# Changing a minibinder against an Rrf2 family transcriptional regulator

The binder covers a largely helical surface on an Rrf2 family transcriptional regulator. There, the target's N-terminal segment lies alongside a long helix and a short stretch near its C terminus, presenting hydrophobic side chains with charged ones among them.

Target sequence: MQITRETDYAIRTVLYLSGKVGLTAKAEEISREMEIPKSFLMKILKKLENAGILSLKRGVSGGVELQKKPNNITLYDVIVAMEKTVALNRCVVNKKICGLSSRCPVHPVWFRVRDRLIQILKEINFSVLLTQGAA

The starting design is a helical minibinder of 81 residues: GEEFEEIESFLNLMEKLMRLVKNPRAIAIMMAAGDDFFEEIDEELFKLEKEDKSGRGRRARRRFRRLARRYRRKFRRIARQ

This is the structural model for those sequences.
């Protein structure tokens, strides 16, 4: 798993929108409030739209709106939307290297570690991240 | 090697989120998830230590415990701010 700058900004974007469920936010507003460079933001929004996490509406009354409730959006969902793969298992990605080296089989414990990391990312949703201390 | 890079990348994400959300309850939830992760992985590496007589399991667990102490300290510092 690698967390790129774009993925970091994507998480900020979804976090901001999670506090505005049912409302539309302008891209400029998101850029300002979450300190996301505008040069990155439009690409990030498109990737999140392609993943079904948010929608973009054009025009003067348009903007950005979540398409899922915050409790139905996980950290895993956002990471996959931005990275297209969960690169938590480099040995699997580099099958040619492992096969050529004649054997550096990954011990099964590391697959369980990877699975646990993914599970935690799936358990942390954007409702949890917005939990208010002064209910 | 590469397995620890993945673990560290995950822990760095958790650190960044804890700094971003500012909410004490959200921070506490993430710390609890981190503590659960540390305990579960240490247990898995303990099993590896018992199975792998070459010493690689022992070295892996020792490296993980050092990493866990470092990130526990970071998380606690953030929670106190």
């Amino acid at each position: 798993m690698q967390i790129t700058r774009e993925t970091d900004y994507a998480i900020r974007t979804v976090l901001y929108l999670s506090g505005k469920v049912g409302l539309t936010a302008k891209a400029e507003e998101i850029s300002r409030e979450m300190e996301i460079p505008k040069s990155f933001l439009m690409k990030i929004l498109k990737k999140l739209e392609n993943a079904g996490i948010l929608s973009l509406k054009r025009g003067v009354s348009g903007g950005v709106e979540l398409q899922k409730k915050p409790n139905n959006i996980t950290l895993y969902d956002v990471i996959v939307a931005m990275e297209k793969t969960v690169a938590l298992n480099r040995c699997v990605v580099n099958k040619k290297i492992c096969g050529l080296s004649s054997r550096c089989p990954v011990h099964p414990v590391w697959f369980r570690v990877r699975d646990r990391l993914i599970q935690i990312l799936k358990e942390i949703n954007f409702s949890v991240l917005l939990t208010q201390g002064a209910a | 090697g590469e397995e620890f890079e993945e673990i560290e990348s995950f822990l760095n994400l958790m650190e960044k989120l804890m700094r971003l959300v500012k909410n004490p309850r959200a921070i506490a939830i993430m710390m609890a998830a981190g503590d659960d992760f540390f305990e579960e992985i240490d247990e898995e590496l303990f099993k590896l230590e018992k199975e792998d007589k070459s010493g690689r399991g022992r070295r892996a667990r020792r490296r993980f415990r050092r990493l866990a102490r470092r990130y526990r300290r970071k998380f606690r510092r953030i929670a106190r701010q």

Every structure here, and every effect on binding, comes from computation rather than experiment. Each mutant is made from the best design so far and compared with it.

## F4N/S9W/F10L

This mutant's predicted grip on the target is far looser than before. In the binder's first helix, F4 rests against target W110, which asparagine only grazes. W9 trades serine's hydrogen bond to the target's M1 backbone for contact with its I79 and E83. F10 spans target L117, I120 and L121, but leucine keeps only L117. The binder also shifts, so the lost aromatic packing may be just part of the cost.

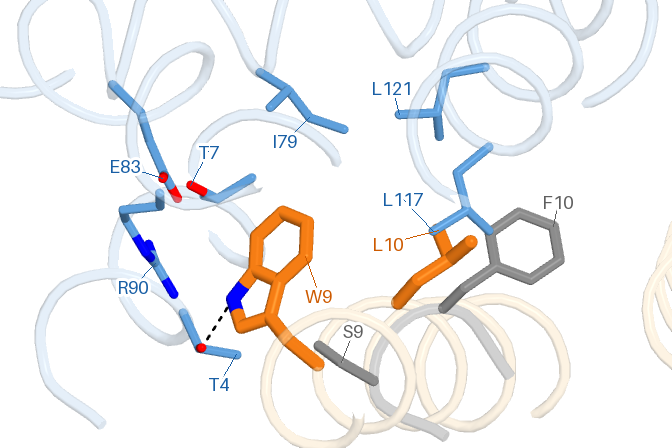
S9W and F10L near target I79, E83 and L117, with old side chains gray, new ones orange and target residues blue. Each close-up shows one of several predicted models, with close polar atoms joined by dashes; the text counts only contacts that most of the models share.

## F10R/I41P/E44Q

Predicted affinity after F10R/I41P/E44Q stands far below that of the best design so far. No reliable bound arrangement emerges, so explanations are inferences from the old contacts. Arginine brings charge to F10's hydrophobic site, proline could distort the second helix where I41 meets target V113, and glutamine cannot keep E44's salt bridge with target R112.

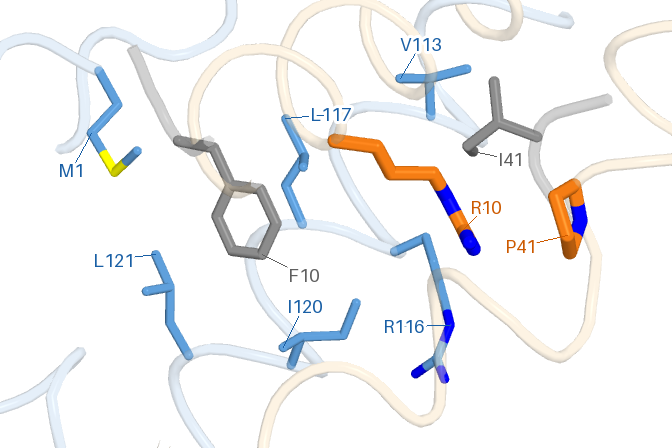
F10R and I41P laid onto the earlier pose, near target V113, L117, I120 and L121.

## E2D/D36K/E40S

E2D/D36K/E40S produces looser binding in the model. The shorter D2 loses the salt bridge to target R90. S40 still touches target R116 but cannot pair with its charge. New salt bridges, from binder K36 to target E123 and binder E44 to target R116, apparently do not compensate.

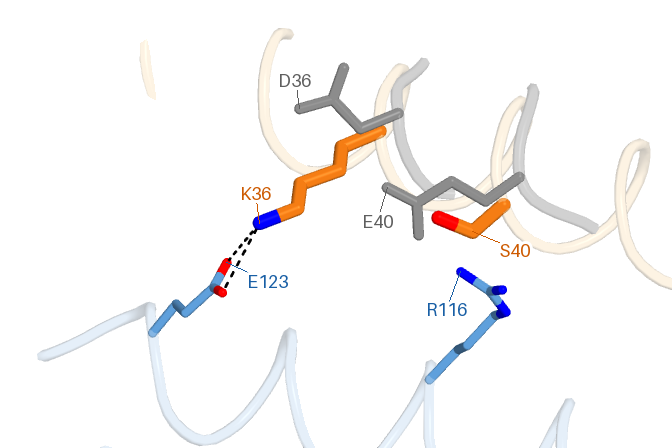
E40S and D36K with target R116 and E123.

## L13K/L17M/D36A

After L13K/L17M/D36A, the binder is expected to hold the target much more loosely. K13 still lies against target I3, but carries a charge into hydrophobic surroundings. M17 only brushes target L75, where leucine sat snugly. Position 36 hardly reaches target R116 before or after, making the first-helix changes the likelier causes.

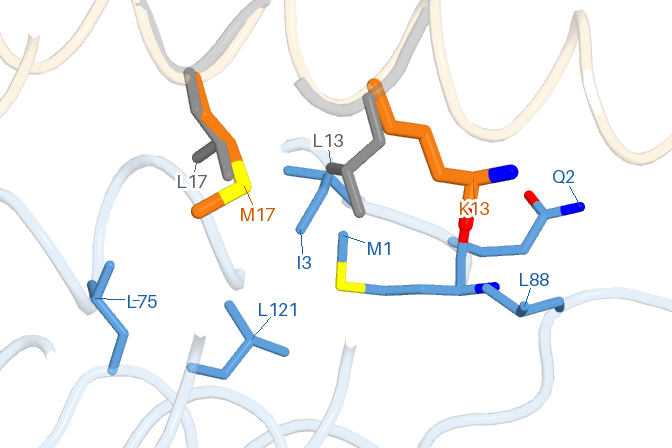
L13K and L17M near target I3, L75 and L121, with the old binder laid onto the new pose.

## L13F/L20R/E44F

Think of L13F/L20R/E44F as a large predicted downgrade, with no dependable placement on the target. L13 contacts target I3, and phenylalanine keeps that position hydrophobic. L20 lies against target R12, L15 and M34, so arginine there could meet a like charge. F44 gives up the salt bridge to target R112. The blame cannot be divided among them.

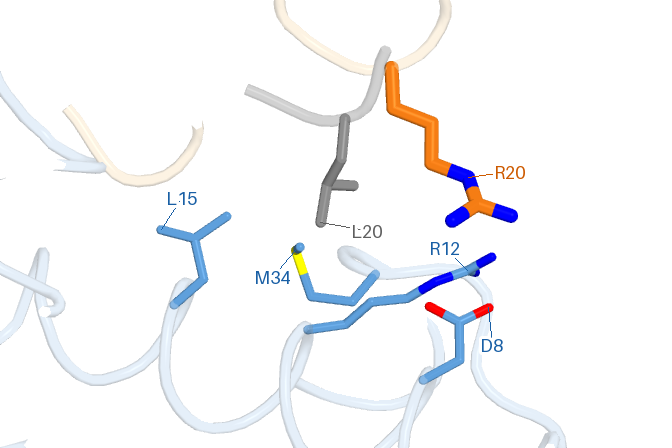
L20R laid onto the earlier pose, beside target D8, R12, L15 and M34.

## L17V/A26I/E40Q

The computed grip of L17V/A26I/E40Q is much looser, and its position on the target is uncertain. Valine may be too short to replace L17 against target L75, while isoleucine may crowd the spot where A26 meets target L129. Q40 lacks the charge that pairs with target R116.

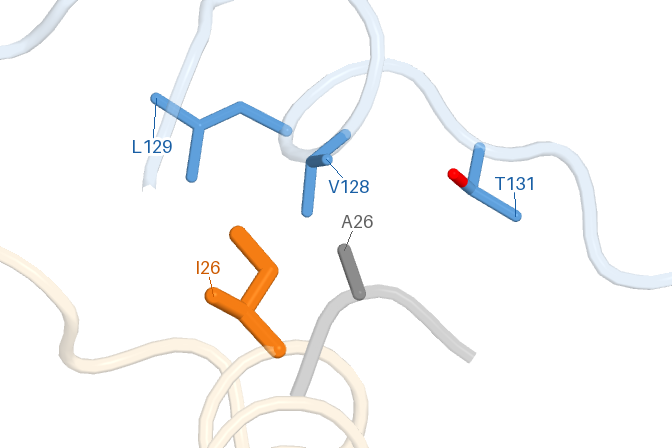
A26I laid onto the earlier pose, next to target V128, L129 and T131.

## F10T/A26N/L45N

Modelled affinity after F10T/A26N/L45N falls far below that of the best design so far, and no convincing complex forms. Each change puts a polar group at a hydrophobic contact: F10 with target L117, I120 and L121, A26 with target L129, and L45 with target W110. Burying such groups without hydrogen-bond partners is usually costly.

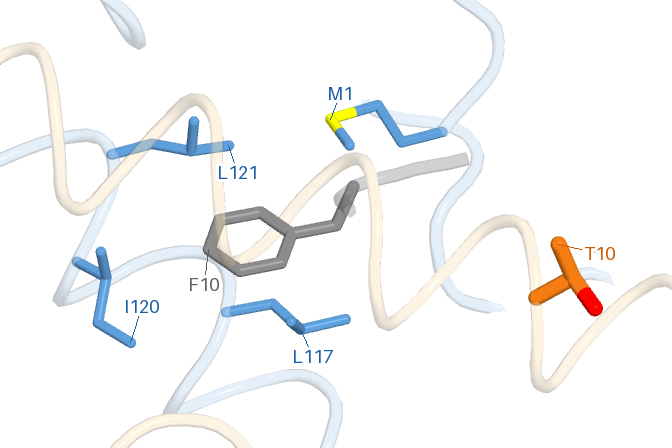
F10T laid onto the earlier pose, facing target M1, L117, I120 and L121.

## E6D/R25L/F37I

E6D/R25L/F37I yields looser predicted binding. D6 gains a hydrogen bond to the target's M1 backbone and contact with its L88, while L25 loses arginine's contact with target T131. I37 keeps phenylalanine's partners, target L117 and I120, and adds R116. These contacts do not readily explain the decline.

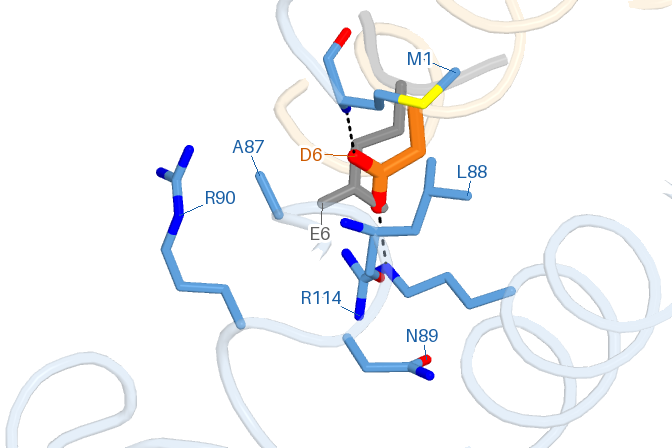
E6D near target M1, L88 and R90.

## F4H/S9A/F37K

After F4H/S9A/F37K, the modelled binder holds on far more loosely and sits differently. H4 still meets target W110, but A9 loses the hydrogen bond to target M1. K37 leaves target L117, lying along Q119 and I120 to form a salt bridge with E123. That ion pair may be a poor exchange for a ring covering hydrophobic surface.

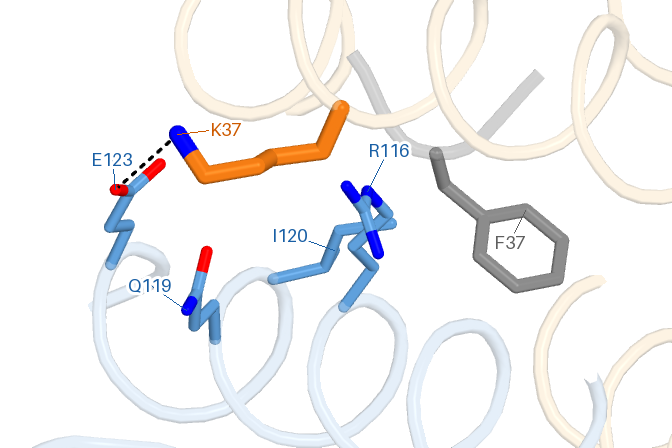
F37K near target Q119, I120 and E123, with the old binder laid onto the new pose.

## E2K/E3T/M14V

Expect E2K/E3T/M14V to be a large downgrade to binding. K2 replaces the salt bridge to target R90 with a positive charge close to it, which probably repels. T3 preserves contact with target W110, whereas the shorter V14 no longer reaches target I124.

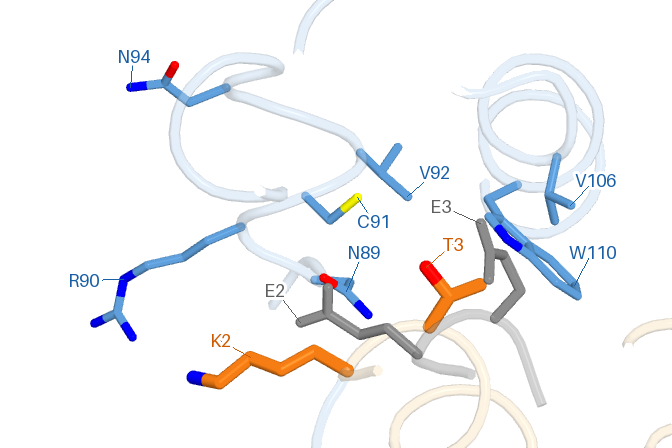
E3T and E2K near target R90 and W110.

## E2W/E6T/F10L

This mutant's grip is predicted to be looser than before. W2 lies against target R90 and I97 without the salt bridge, and position 6 remains marginal. L10 touches target I3, L88 and L117 but gives up I120 and L121. Both mutants carrying F10L lose those contacts, suggesting that leucine covers this patch less well, although neither tests it alone.

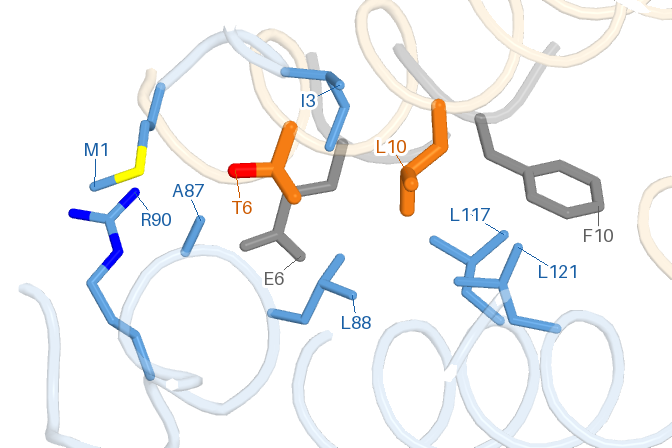
F10L and E6T near target M1, I3, L88 and L117.

## L13F/K16R/R56M

Predicted affinity after L13F/K16R/R56M stands above that of the best design so far, and this mutant takes its place. F13 keeps target I3 and extends to I11 and L75, apparently filling hydrophobic space that leucine leaves open. R16 forms a salt bridge with target D8, which lysine scarcely reaches. In the third helix, M56 settles against target P105, where arginine has no steady contact.

Any of these changes could contribute. L13F also appears in the much weaker L13F/L20R/E44F prediction, so a mutant's fate need not reflect each of its changes. Binder M14 loses target I124 here too, suggesting that this contact is dispensable.

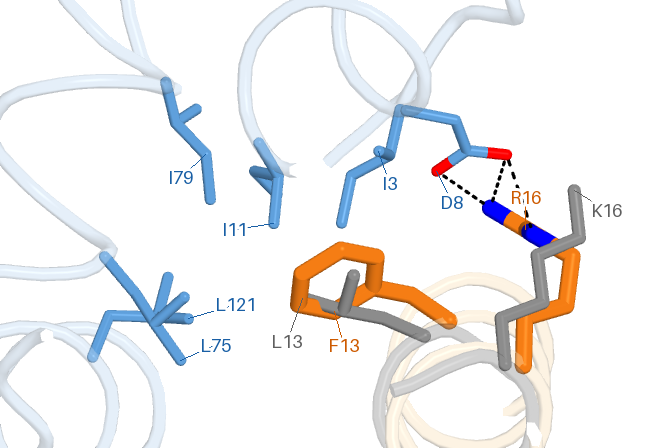
L13F and K16R with target I3, D8, I11 and L75.

## F13Y/F37D/E44V

F13Y/F37D/E44V produces far looser computed binding, without a trustworthy bound structure. Tyrosine adds a hydroxyl among target I3, I11 and L75. Aspartate puts a charge where F37 covers target V113, R116, L117 and I120, and valine removes the salt bridge to target R112. Each is a plausible liability.

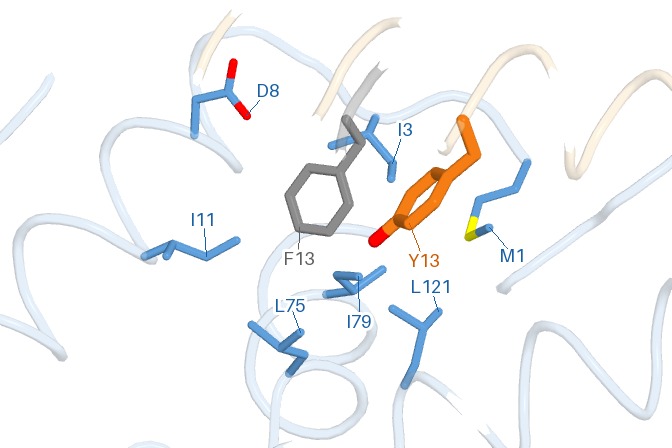
F13Y laid onto the earlier pose, among target I3, I11 and L75.

## S9E/I41M/L48W

After S9E/I41M/L48W, the predicted hold is much looser. E9 loses the hydrogen bond to target M1, and M41 moves from target V113 to V106 and V109. Where L48 touches target P105 and V106, tryptophan reaches C98, R103, C104 and P105. The binder shifts, with its E3 and F4 leaving target W110 and its I7 leaving V113. The bulky ring may gain its contacts by displacing others.

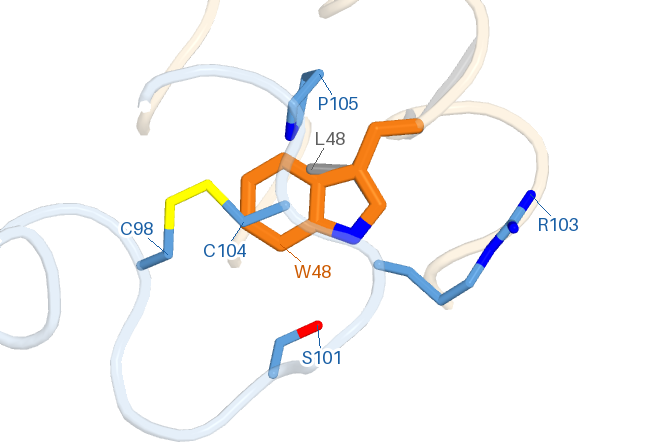
L48W near target C98, R103, C104 and P105, with the old binder laid onto the new pose.

## A32K/L48W/M56E

Think of A32K/L48W/M56E as a steep predicted downgrade that leaves the binder's placement unresolved. A32 has no steady target contact to lose. W48 again adds bulk near target P105 and V106, while E56 replaces methionine's hydrophobic contact with target P105 with a charged group. Crowding and charge could both matter here.

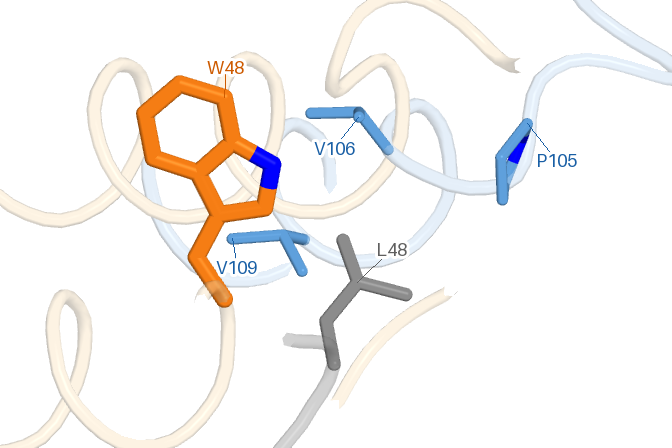
L48W laid onto the earlier pose, beside target P105, V106 and V109.

## E6K/R16M/F37M

The modelled grip of E6K/R16M/F37M is far looser than before. Position 6 moves from target L88 to W110, and M16 touches target Q2 instead of forming a salt bridge with D8. Of F37's partners, methionine retains only target R116. The binder shifts, pulling its F4 off target W110 and its F10 off I120, so the cost is probably spread across the interface.

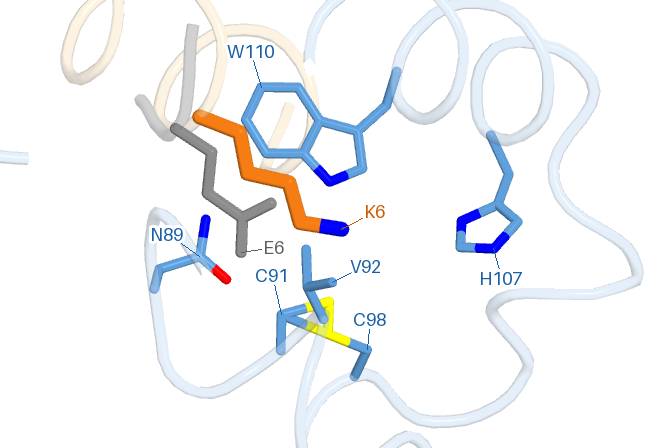
E6K near target C91, H107 and W110, with the old binder laid onto the new pose.

## S9N/R25K/G57A

Computed affinity after S9N/R25K/G57A stands above that of the best design so far, so these changes are carried forward. The contacts offer little explanation. N9 loses the hydrogen bond to target M1, position 25 has no steady partner either way, and position 57 only skims target V106. Binder L48 trades target P105 for V109. Alanine may steady the third helix better than glycine, but that is conjecture.

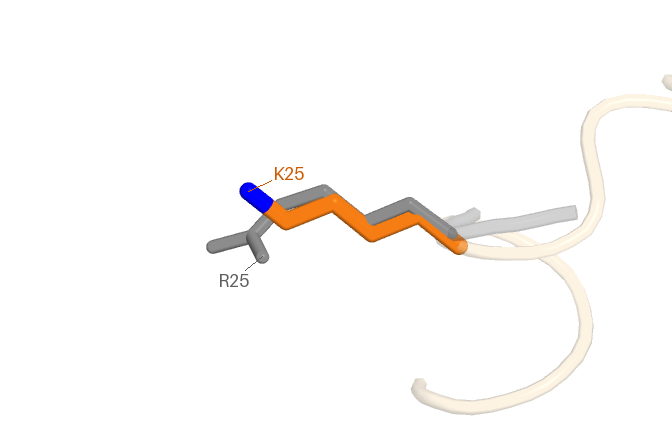
R25K, with no target residue close enough to be drawn.

## E3P/I41V/L48A

E3P/I41V/L48A produces roughly equivalent predicted binding, and the best design so far stays. P3 still meets target W110, near the start of the first helix, where proline is more easily accommodated. V41 keeps target V113 but loses R112. A48 largely withdraws from target V106 and V109, while binder M56 picks up V106, perhaps compensating.

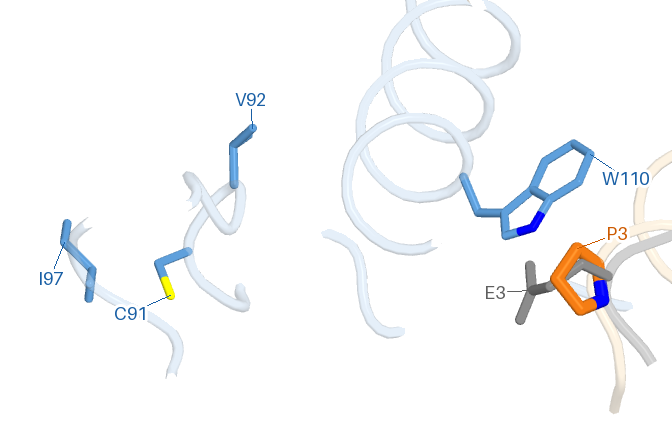
E3P near target C91, V92, I97 and W110.

## The final design

The best design overall carries S9N/L13F/K16R/R25K/R56M/G57A. It is predicted to bind more tightly than the start, with a confidently modelled interface.

Final sequence: GEEFEEIENFLNFMERLMRLVKNPKAIAIMMAAGDDFFEEIDEELFKLEKEDKSGMARRARRRFRRLARRYRRKFRRIARQ

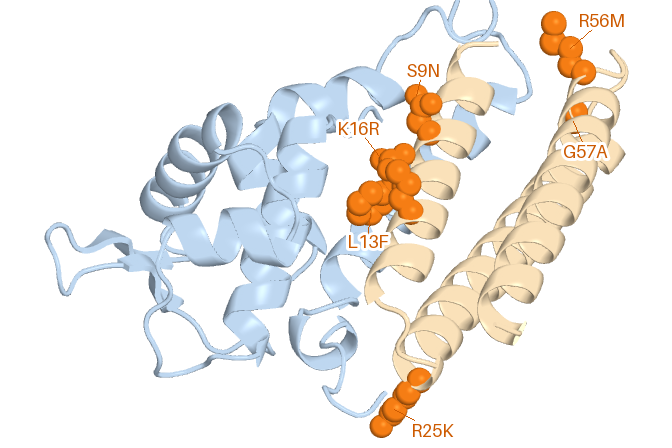
The final complex, with the target pale blue, the binder pale orange and side chains that differ from the start as orange spheres.

## What this target wants from a binder

The predictions favor a broad hydrophobic core, though no change is tested alone. Binder F10 and F37 cover the target helix around L117 and I120, and every mutant replacing either fares worse. F13 fits among target I3, I11 and L75, with L17 and L20 continuing that surface. Binder F4 and I7 meet target W110, while V21, the small A26, I29 and M30 cover target V128 and L129.

Around this core, the predictions favor complementary charges: binder R16 for target D8, E40 for R116 and E44 for R112. Near target P105, V106 and V109, they favor modest hydrophobic side chains such as binder L48 and M56. Binder positions 3, 41 and 48 tolerate proline, valine and alanine together, and the hydrogen bond from position 9 appears optional.

The models argue against polar or charged groups in the core, tryptophan at position 48, a positive charge facing target R90, and new contacts that come at the price of shifting the binder off its established ones.